Redesigning a minibinder for a HipA domain-containing protein

The target is a HipA domain-containing protein from Rhabdochlamydia.

Target sequence: MAYWLCKRSIEYAYHLMAKTAHLCVSEAKLFPSKKGPGYFGVKRFDRVDGRRVHMHTISGLVHADYRFPSLDYETIMKATLWLTKDSQEGEKQFRATVFNVLSHNRDDHSKNFSFLMDEKGVWRVSPAYDLTFSSGPSGEHCSMIMKEGKNPTLSHLLKLAEISNIKKQKALQIIDEVKMAMAKWRNFAKDLGLSSTSFKMVQTALNHVNKTVFS

Starting binder: MKKYNEKRLDELAAKATPKAKRKFYRKARRAIRRAKRRGDKSEPQLELLIVLIAIQVFDADEEEQAR

Structure prediction before any mutation:
Amino acid sequence: MAYWLCKRSIEYAYHLMAKTAHLCVSEAKLFPSKKGPGYFGVKRFDRVDGRRVHMHTISGLVHADYRFPSLDYETIMKATLWLTKDSQEGEKQFRATVFNVLSHNRDDHSKNFSFLMDEKGVWRVSPAYDLTFSSGPSGEHCSMIMKEGKNPTLSHLLKLAEISNIKKQKALQIIDEVKMAMAKWRNFAKDLGLSSTSFKMVQTALNHVNKTVFS
Amino acid sequence: MKKYNEKRLDELAAKATPKAKRKFYRKARRAIRRAKRRGDKSEPQLELLIVLIAIQVFDADEEEQAR
Repeated sequence: MAYWLCKRSIEYAYHLMAKTAHLCVSEAKLFPSKKGPGYFGVKRFDRVDGRRVHMHTISGLVHADYRFPSLDYETIMKATLWLTKDSQEGEKQFRATVFNVLSHNRDDHSKNFSFLMDEKGVWRVSPAYDLTFSSGPSGEHCSMIMKEGKNPTLSHLLKLAEISNIKKQKALQIIDEVKMAMAKWRNFAKDLGLSSTSFKMVQTALNHVNKTVFS
Repeated sequence: MKKYNEKRLDELAAKATPKAKRKFYRKARRAIRRAKRRGDKSEPQLELLIVLIAIQVFDADEEEQAR
């Protein structure tokens, strides 16, 4: 019994870029349709081998009115390290952060961050989900990167890595891998038949972010 | 259940200042009571909740003292 979530073409292109950038993502599949362009399915990660895997989102807890200040990536990284006790999980979360910055995924609020816990009580970062091109409020990231929401730079990302106990050399390697994956946007957009308008909108944003981060 | 919550609170507070510990315990215990009155937060959800509260409280305390 397969559990699949329907995704739009631009979300699928972002899924392919995330895969190229070595993010942890779920399996994806194209489901064609006779009456339209079809749809793209991404496998659910809260069901593994017929067993439910418990997903725990940050937003579910904030909604319970705990007077939590605005979410930022420092908080996400600290929660990740504390829960998982695993530097590899910290690197996964940092890579996802870099992807959101470089891919112009700015609707990156607390609903998009979750953790899984297995039967042995071991916490892990969930597969990345809801990856897409998006503007945040006033064009800024919903979740700030070292107190910057509008124009994150390489310096902001490296400082986040430092407080997350990720060595500078490893952080630079992750950033470069994600940067190279952004170069695949043109190929994925073409292969998936995205409109010229959609292609240009995203490409323009990716170019601007690249200039801002790496200038 | 009672042991799990208290042990976890103690672990999170281990390195905090006395002032930050008191604030953390107060906020965490209140939040846990609210969650349980709503008919349940599983033990893993309670752990995530208290971790987020700890970060909130301890980061604010560190920033205040760094000034």

All structures and binding changes here are computer predictions, not laboratory measurements.

Step 1. Q: In the starting binder, R34 hydrogen-bonds to the target's D65 backbone, E47 lies against target W123, and L52 meets target L61 and F68. Suppose someone swaps in R34→F + E47→I + L52→N. Is that a predicted upgrade? A: No, a downgrade, so the starting design remains the parent, meaning the best so far. The variant cannot be placed reliably on the target. Putting polar asparagine against a hydrophobic patch may hurt, but the three effects cannot be separated.

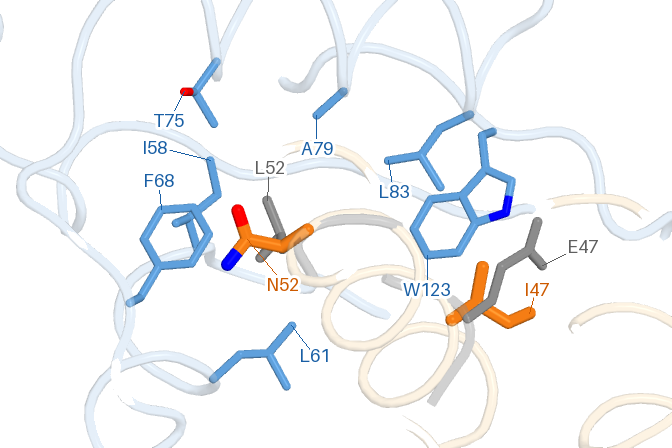
L52→N and E47→I overlaid on the parent near target L61, F68 and W123, with old side chains gray, new ones orange and target residues blue. The close-ups each come from a single predicted structure, whose polar contacts are dashed; the description keeps to bonds found in a majority of the models.

Step 2. Q: Binder Y4, in helix 1, has no consistent hold on the target. Should Y4→R go into affinity maturation? A: Yes; it greatly boosts predicted binding and gives a new parent. R4 lies against target K85, a pairing of positive charges that hardly explains the gain. Indirect changes may matter more: binder N5 now hydrogen-bonds to target W82 and K85, and binder I55 reaches W82.

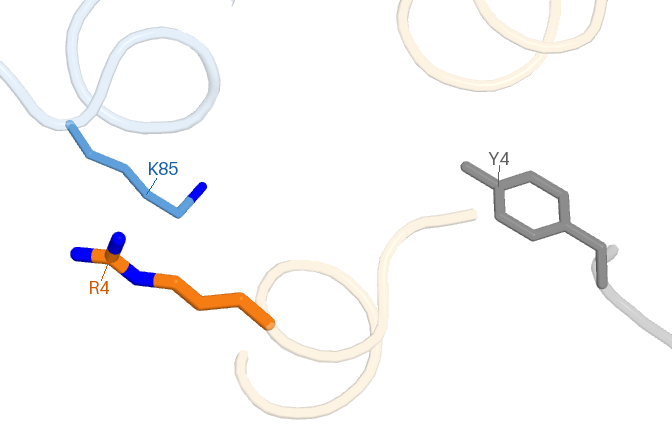
Y4→R beside target K85, with the designs superimposed.

Step 3. Q: Binder I53, in helix 3, makes no lasting target contact. Would you keep the I53→L variant or drop it? A: Keep it as the parent; predicted binding improves. L53 reaches target F68, while binder E47 gains contact with target L83 and a hydrogen bond to W123. Covering the F68 ring plausibly helps, though the gain may be partly indirect.

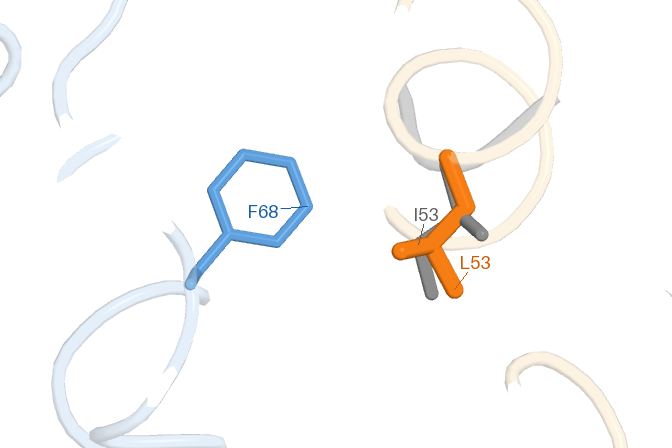
I53→L beside target F68.

Step 4. Q: Binder Q45 and L48 both touch target H56 and L61, L48 also meets F115, and binder L53 rests on target F68. Is binding preserved with Q45→F + L48→F + L53→R? A: No, it is predicted to fall sharply, and the parent stays. F45 keeps the old contacts and F48 adds target I58, L83 and W123, but R53 only grazes F68. Crowding or lost hydrophobic cover could be responsible; touching more residues is no guarantee of a better fit.

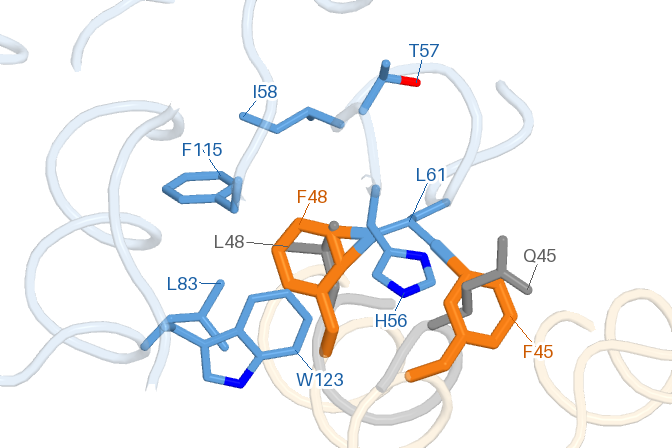
L48→F and Q45→F among target H56, I58, L61, F115 and W123.

Step 5. Q: Binder R34 hydrogen-bonds to target Y66, Q45 touches target H56 and L61, and E47 meets target L83 and hydrogen-bonds to W123. What happens with R34→E + Q45→G + E47→P? A: Predicted binding deteriorates badly, so the variant is dropped. No dependable binding arrangement emerges. Glycine and proline both tend to destabilize helices, so helix 3 may suffer, though no replacement is isolated.

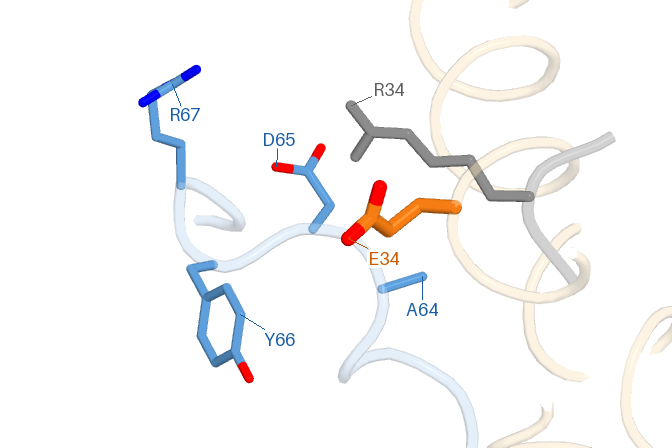
R34→E near target D65, Y66 and R67.

Step 6. Q: Binder R34 bonds to target Y66, R38 brushes target H63 and A64, and V51 nestles against target A79, W82 and L83. Is the predicted effect of R34→L + R38→K + V51→P on affinity positive, negative or null? A: Strongly negative, and the parent stands. The binder's placement becomes uncertain. Proline in the middle of helix 3 is a plausible culprit, but losing the Y66 bond could also count.

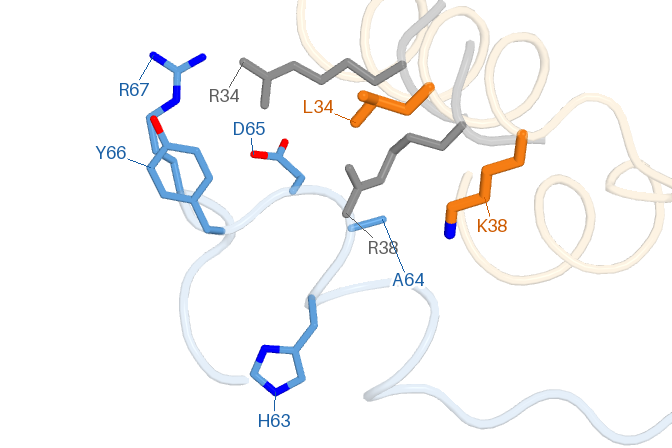
R34→L and R38→K near target H63, A64, Y66 and R67.

Step 7. Q: Binder Q45 touches target H56 and L61, E47 meets target L83 and W123, and L52 contacts target I58 and F68. Would Q45→M + E47→Q + L52→G be a predicted upgrade? A: No, a large downgrade, and it is discarded. The binder repositions. Q47 retains the hydrogen bond to W123, but M45 merely skims H56 and G52 scarcely reaches target L61. Removing the leucine side chain probably leaves a hydrophobic gap, although its share of the loss is unknown.

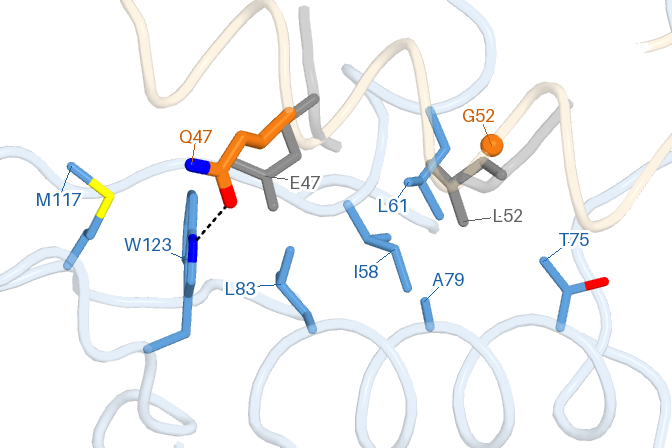
E47→Q and L52→G near target I58, L61, L83 and W123.

Step 8. Q: Binder K15, in helix 1, does not consistently engage the target. Should K15→M go into affinity maturation? A: Yes; it raises predicted binding and yields the next parent. M15 settles against target W82, whose broad ring should suit a flexible, nonpolar side chain. The binder also moves: R4 leaves target K85 to hydrogen-bond with the target's G121 backbone, and binder R8 bonds to the W82 backbone.

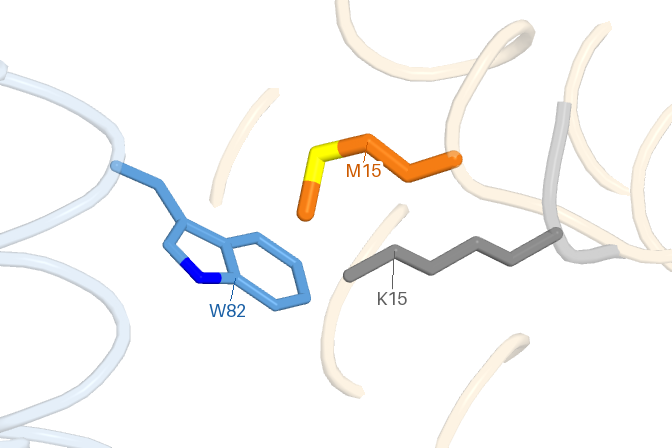
K15→M beside target W82, with the designs superimposed.

Step 9. Q: Binder N5 now has no regular target partner. Would you keep or drop N5→L? A: Either way; predicted binding hardly shifts, and the parent is retained. L5 finds no partner either, which probably explains the tolerance.

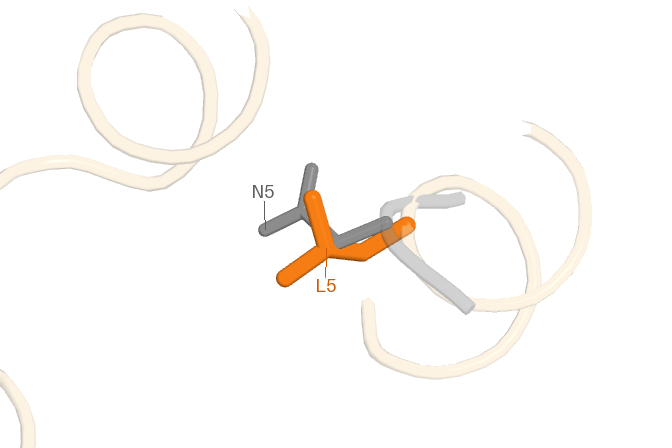
N5→L, with no target residue near enough to draw.

Step 10. Q: Binder E47 lies along target W123 and hydrogen-bonds to it. Is binding preserved with E47→R? A: No, the prediction is far worse, with no trustworthy complex, and the replacement is rejected. Glutamate can accept a hydrogen bond from tryptophan, whereas arginine's side chain is a donor, longer and oppositely charged. Any of these differences could matter.

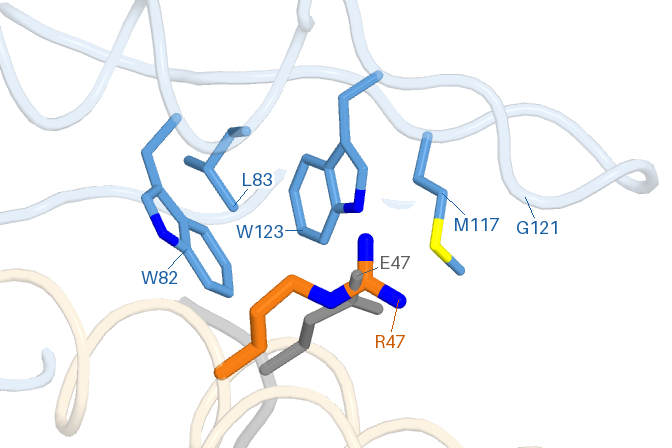
E47→R near target L83, M117 and W123.

Step 11. Q: Binder L48, in helix 3, fits against target H56, L61 and F115. What happens with L48→T? A: Predicted binding deteriorates severely, so leucine stays. T48 reaches only L61, and the binder moves, with R4 losing target G121 and E11 losing its salt bridge to target K85. Threonine is probably too short and polar to anchor this site.

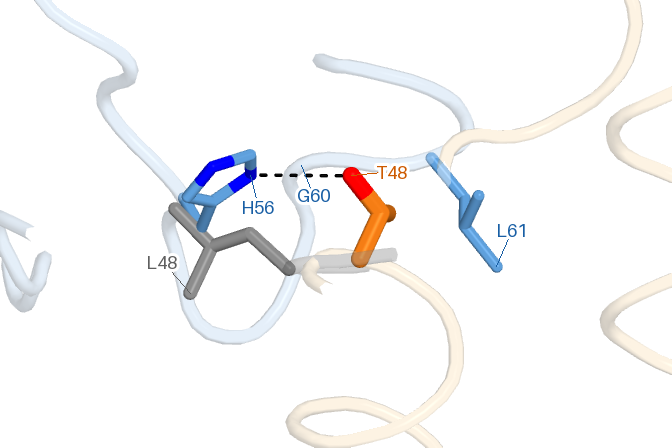
L48→T near target H56, G60 and L61, with the designs superimposed.

Step 12. Q: Binder R4 hydrogen-bonds to the backbone of target G121. Is the predicted effect of R4→S positive, negative or null? A: Negative, so arginine remains. S4 has no stable target contact, and binder V51 loses target L83. Serine can donate a hydrogen bond but presumably lacks the reach.

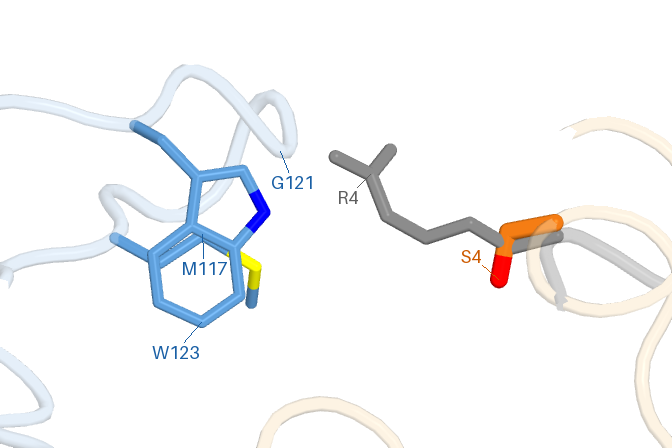
R4→S near target M117, G121 and W123.

Step 13. Q: Binder F58, in helix 3, leans on target W82. Would F58→N be a predicted upgrade? A: No, a downgrade, and it is not carried forward. N58 still touches W82, but a small polar amide probably covers tryptophan less well than an aromatic ring does. A new hydrogen bond from binder Q56 to the target's R67 backbone does not compensate.

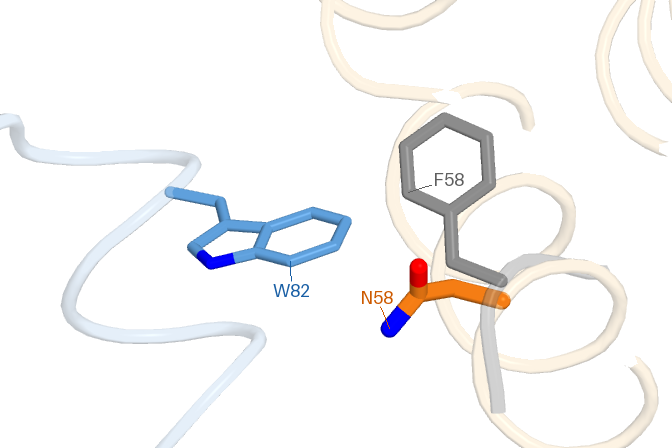
F58→N beside target W82.

Step 14. Q: Binder A35, in helix 2, just brushes target Y66. Should A35→G go into affinity maturation? A: It is optional; predicted binding seems unaffected, and the parent is unchanged. G35 loses the contact, suggesting that alanine's methyl group contributes little.

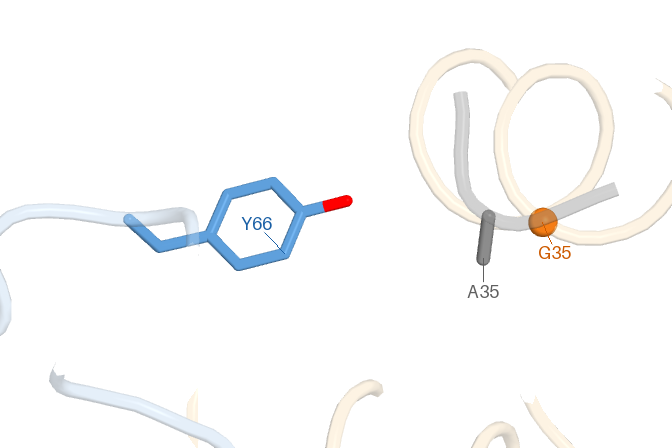
A35→G near target Y66.

Step 15. Q: Binder R4 rests against target G121 and bonds to its backbone. Would you keep or drop R4→L? A: Drop it; predicted binding suffers greatly. L4 fails to engage the target, and binder L49 and L53 lose target F68. Together with step 12, this suggests that the position needs both length and a hydrogen-bond donor.

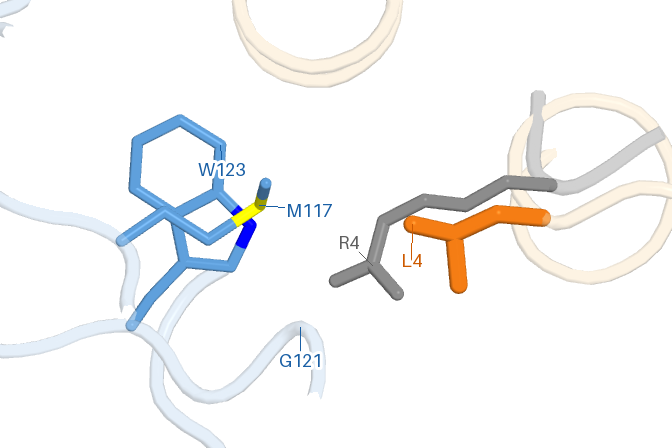
R4→L near target M117, G121 and W123.

Step 16. Q: Binder K2 and T17, in loops, and N5, in helix 1, all lack persistent target contacts. Is binding preserved with K2→S + N5→L + T17→R? A: Preserved and improved in the prediction, making this the parent. None of the new residues engages the target, though binder L52 gains target I58 and binder V51 loses target W82. The contacts do not explain the gain. N5→L alone was neutral in step 9, so the other replacements or the combination presumably matter.

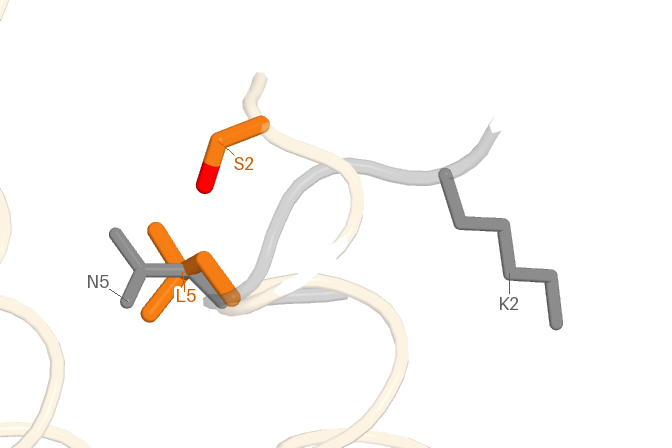
K2→S and N5→L on superimposed designs, with no target residue near enough to draw.

Step 17. Q: Binder L53 sits against target F68. What happens with L53→I? A: Predicted binding stays about level, and leucine is retained. I53 now also reaches F68, and binder Q56 gains target P69. Either isomer seems to serve here, so leucine's advantage in step 3 apparently depends on the rest of the design.

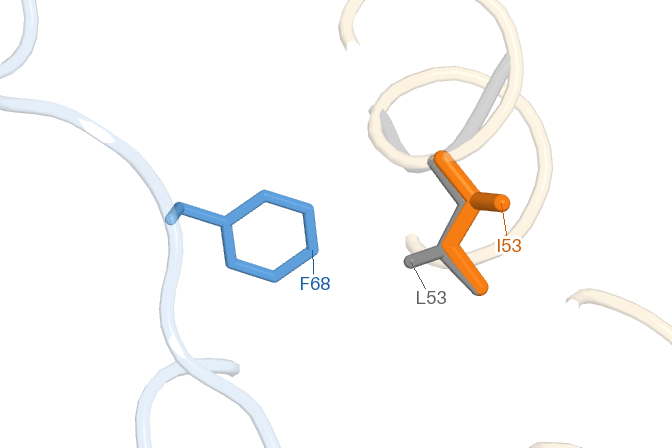
L53→I beside target F68.

Step 18. Q: Binder L52 contacts target I58, L61 and F68. Is the predicted effect of L52→Y positive, negative or null? A: Essentially null, so the parent stays. Y52 keeps I58 and trades the others for target T75, while binder L48 gains target T57 and I58. The site seems to accommodate a larger ring without rewarding it.

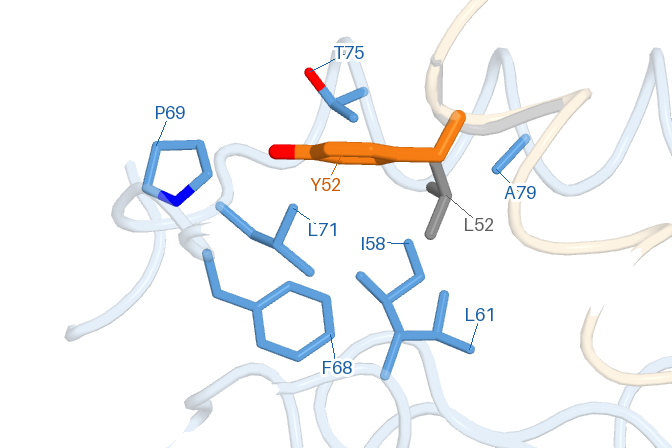
L52→Y among target I58, L61, F68 and T75.

The best design comes from step 16. It carries K2→S + Y4→R + N5→L + K15→M + T17→R + I53→L and is predicted to bind far better than the start, with a confidently modelled interface.

Final binder: MSKRLEKRLDELAAMARPKAKRKFYRKARRAIRRAKRRGDKSEPQLELLIVLLAIQVFDADEEEQAR

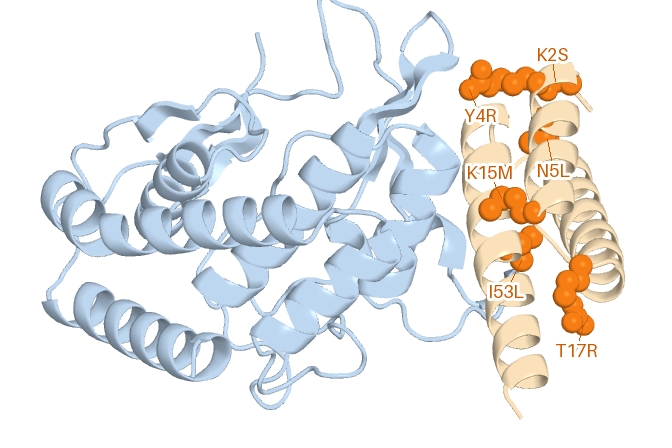
The whole final complex, with the target pale blue, the binder pale orange and side chains that differ from the start as orange spheres.

The predictions favor a largely hydrophobic face on binder helix 3. Leucine at binder position 48 fits target H56, L61 and F115. Leucine or tyrosine serves at 52, beside target I58, and leucine or isoleucine at 53, against target F68. Target W82 favors nonpolar cover from binder M15 and F58. Binder V51 and I55 also line this face, though neither is tested alone.

Among polar contacts, the predictions favor arginine at binder position 4, reaching the target's G121 backbone, and glutamate at 47, bonding to target W123. Salt bridges from binder E11, R38 and D59 to target K85, D65 and K78, respectively, appear in the final model, but their individual worth is untested.

The predictions argue against serine or leucine at binder position 4, arginine at 47, and small polar residues at 48 or 58. Proline or glycine in helix 3 also looks risky, although that evidence comes only from combined replacements.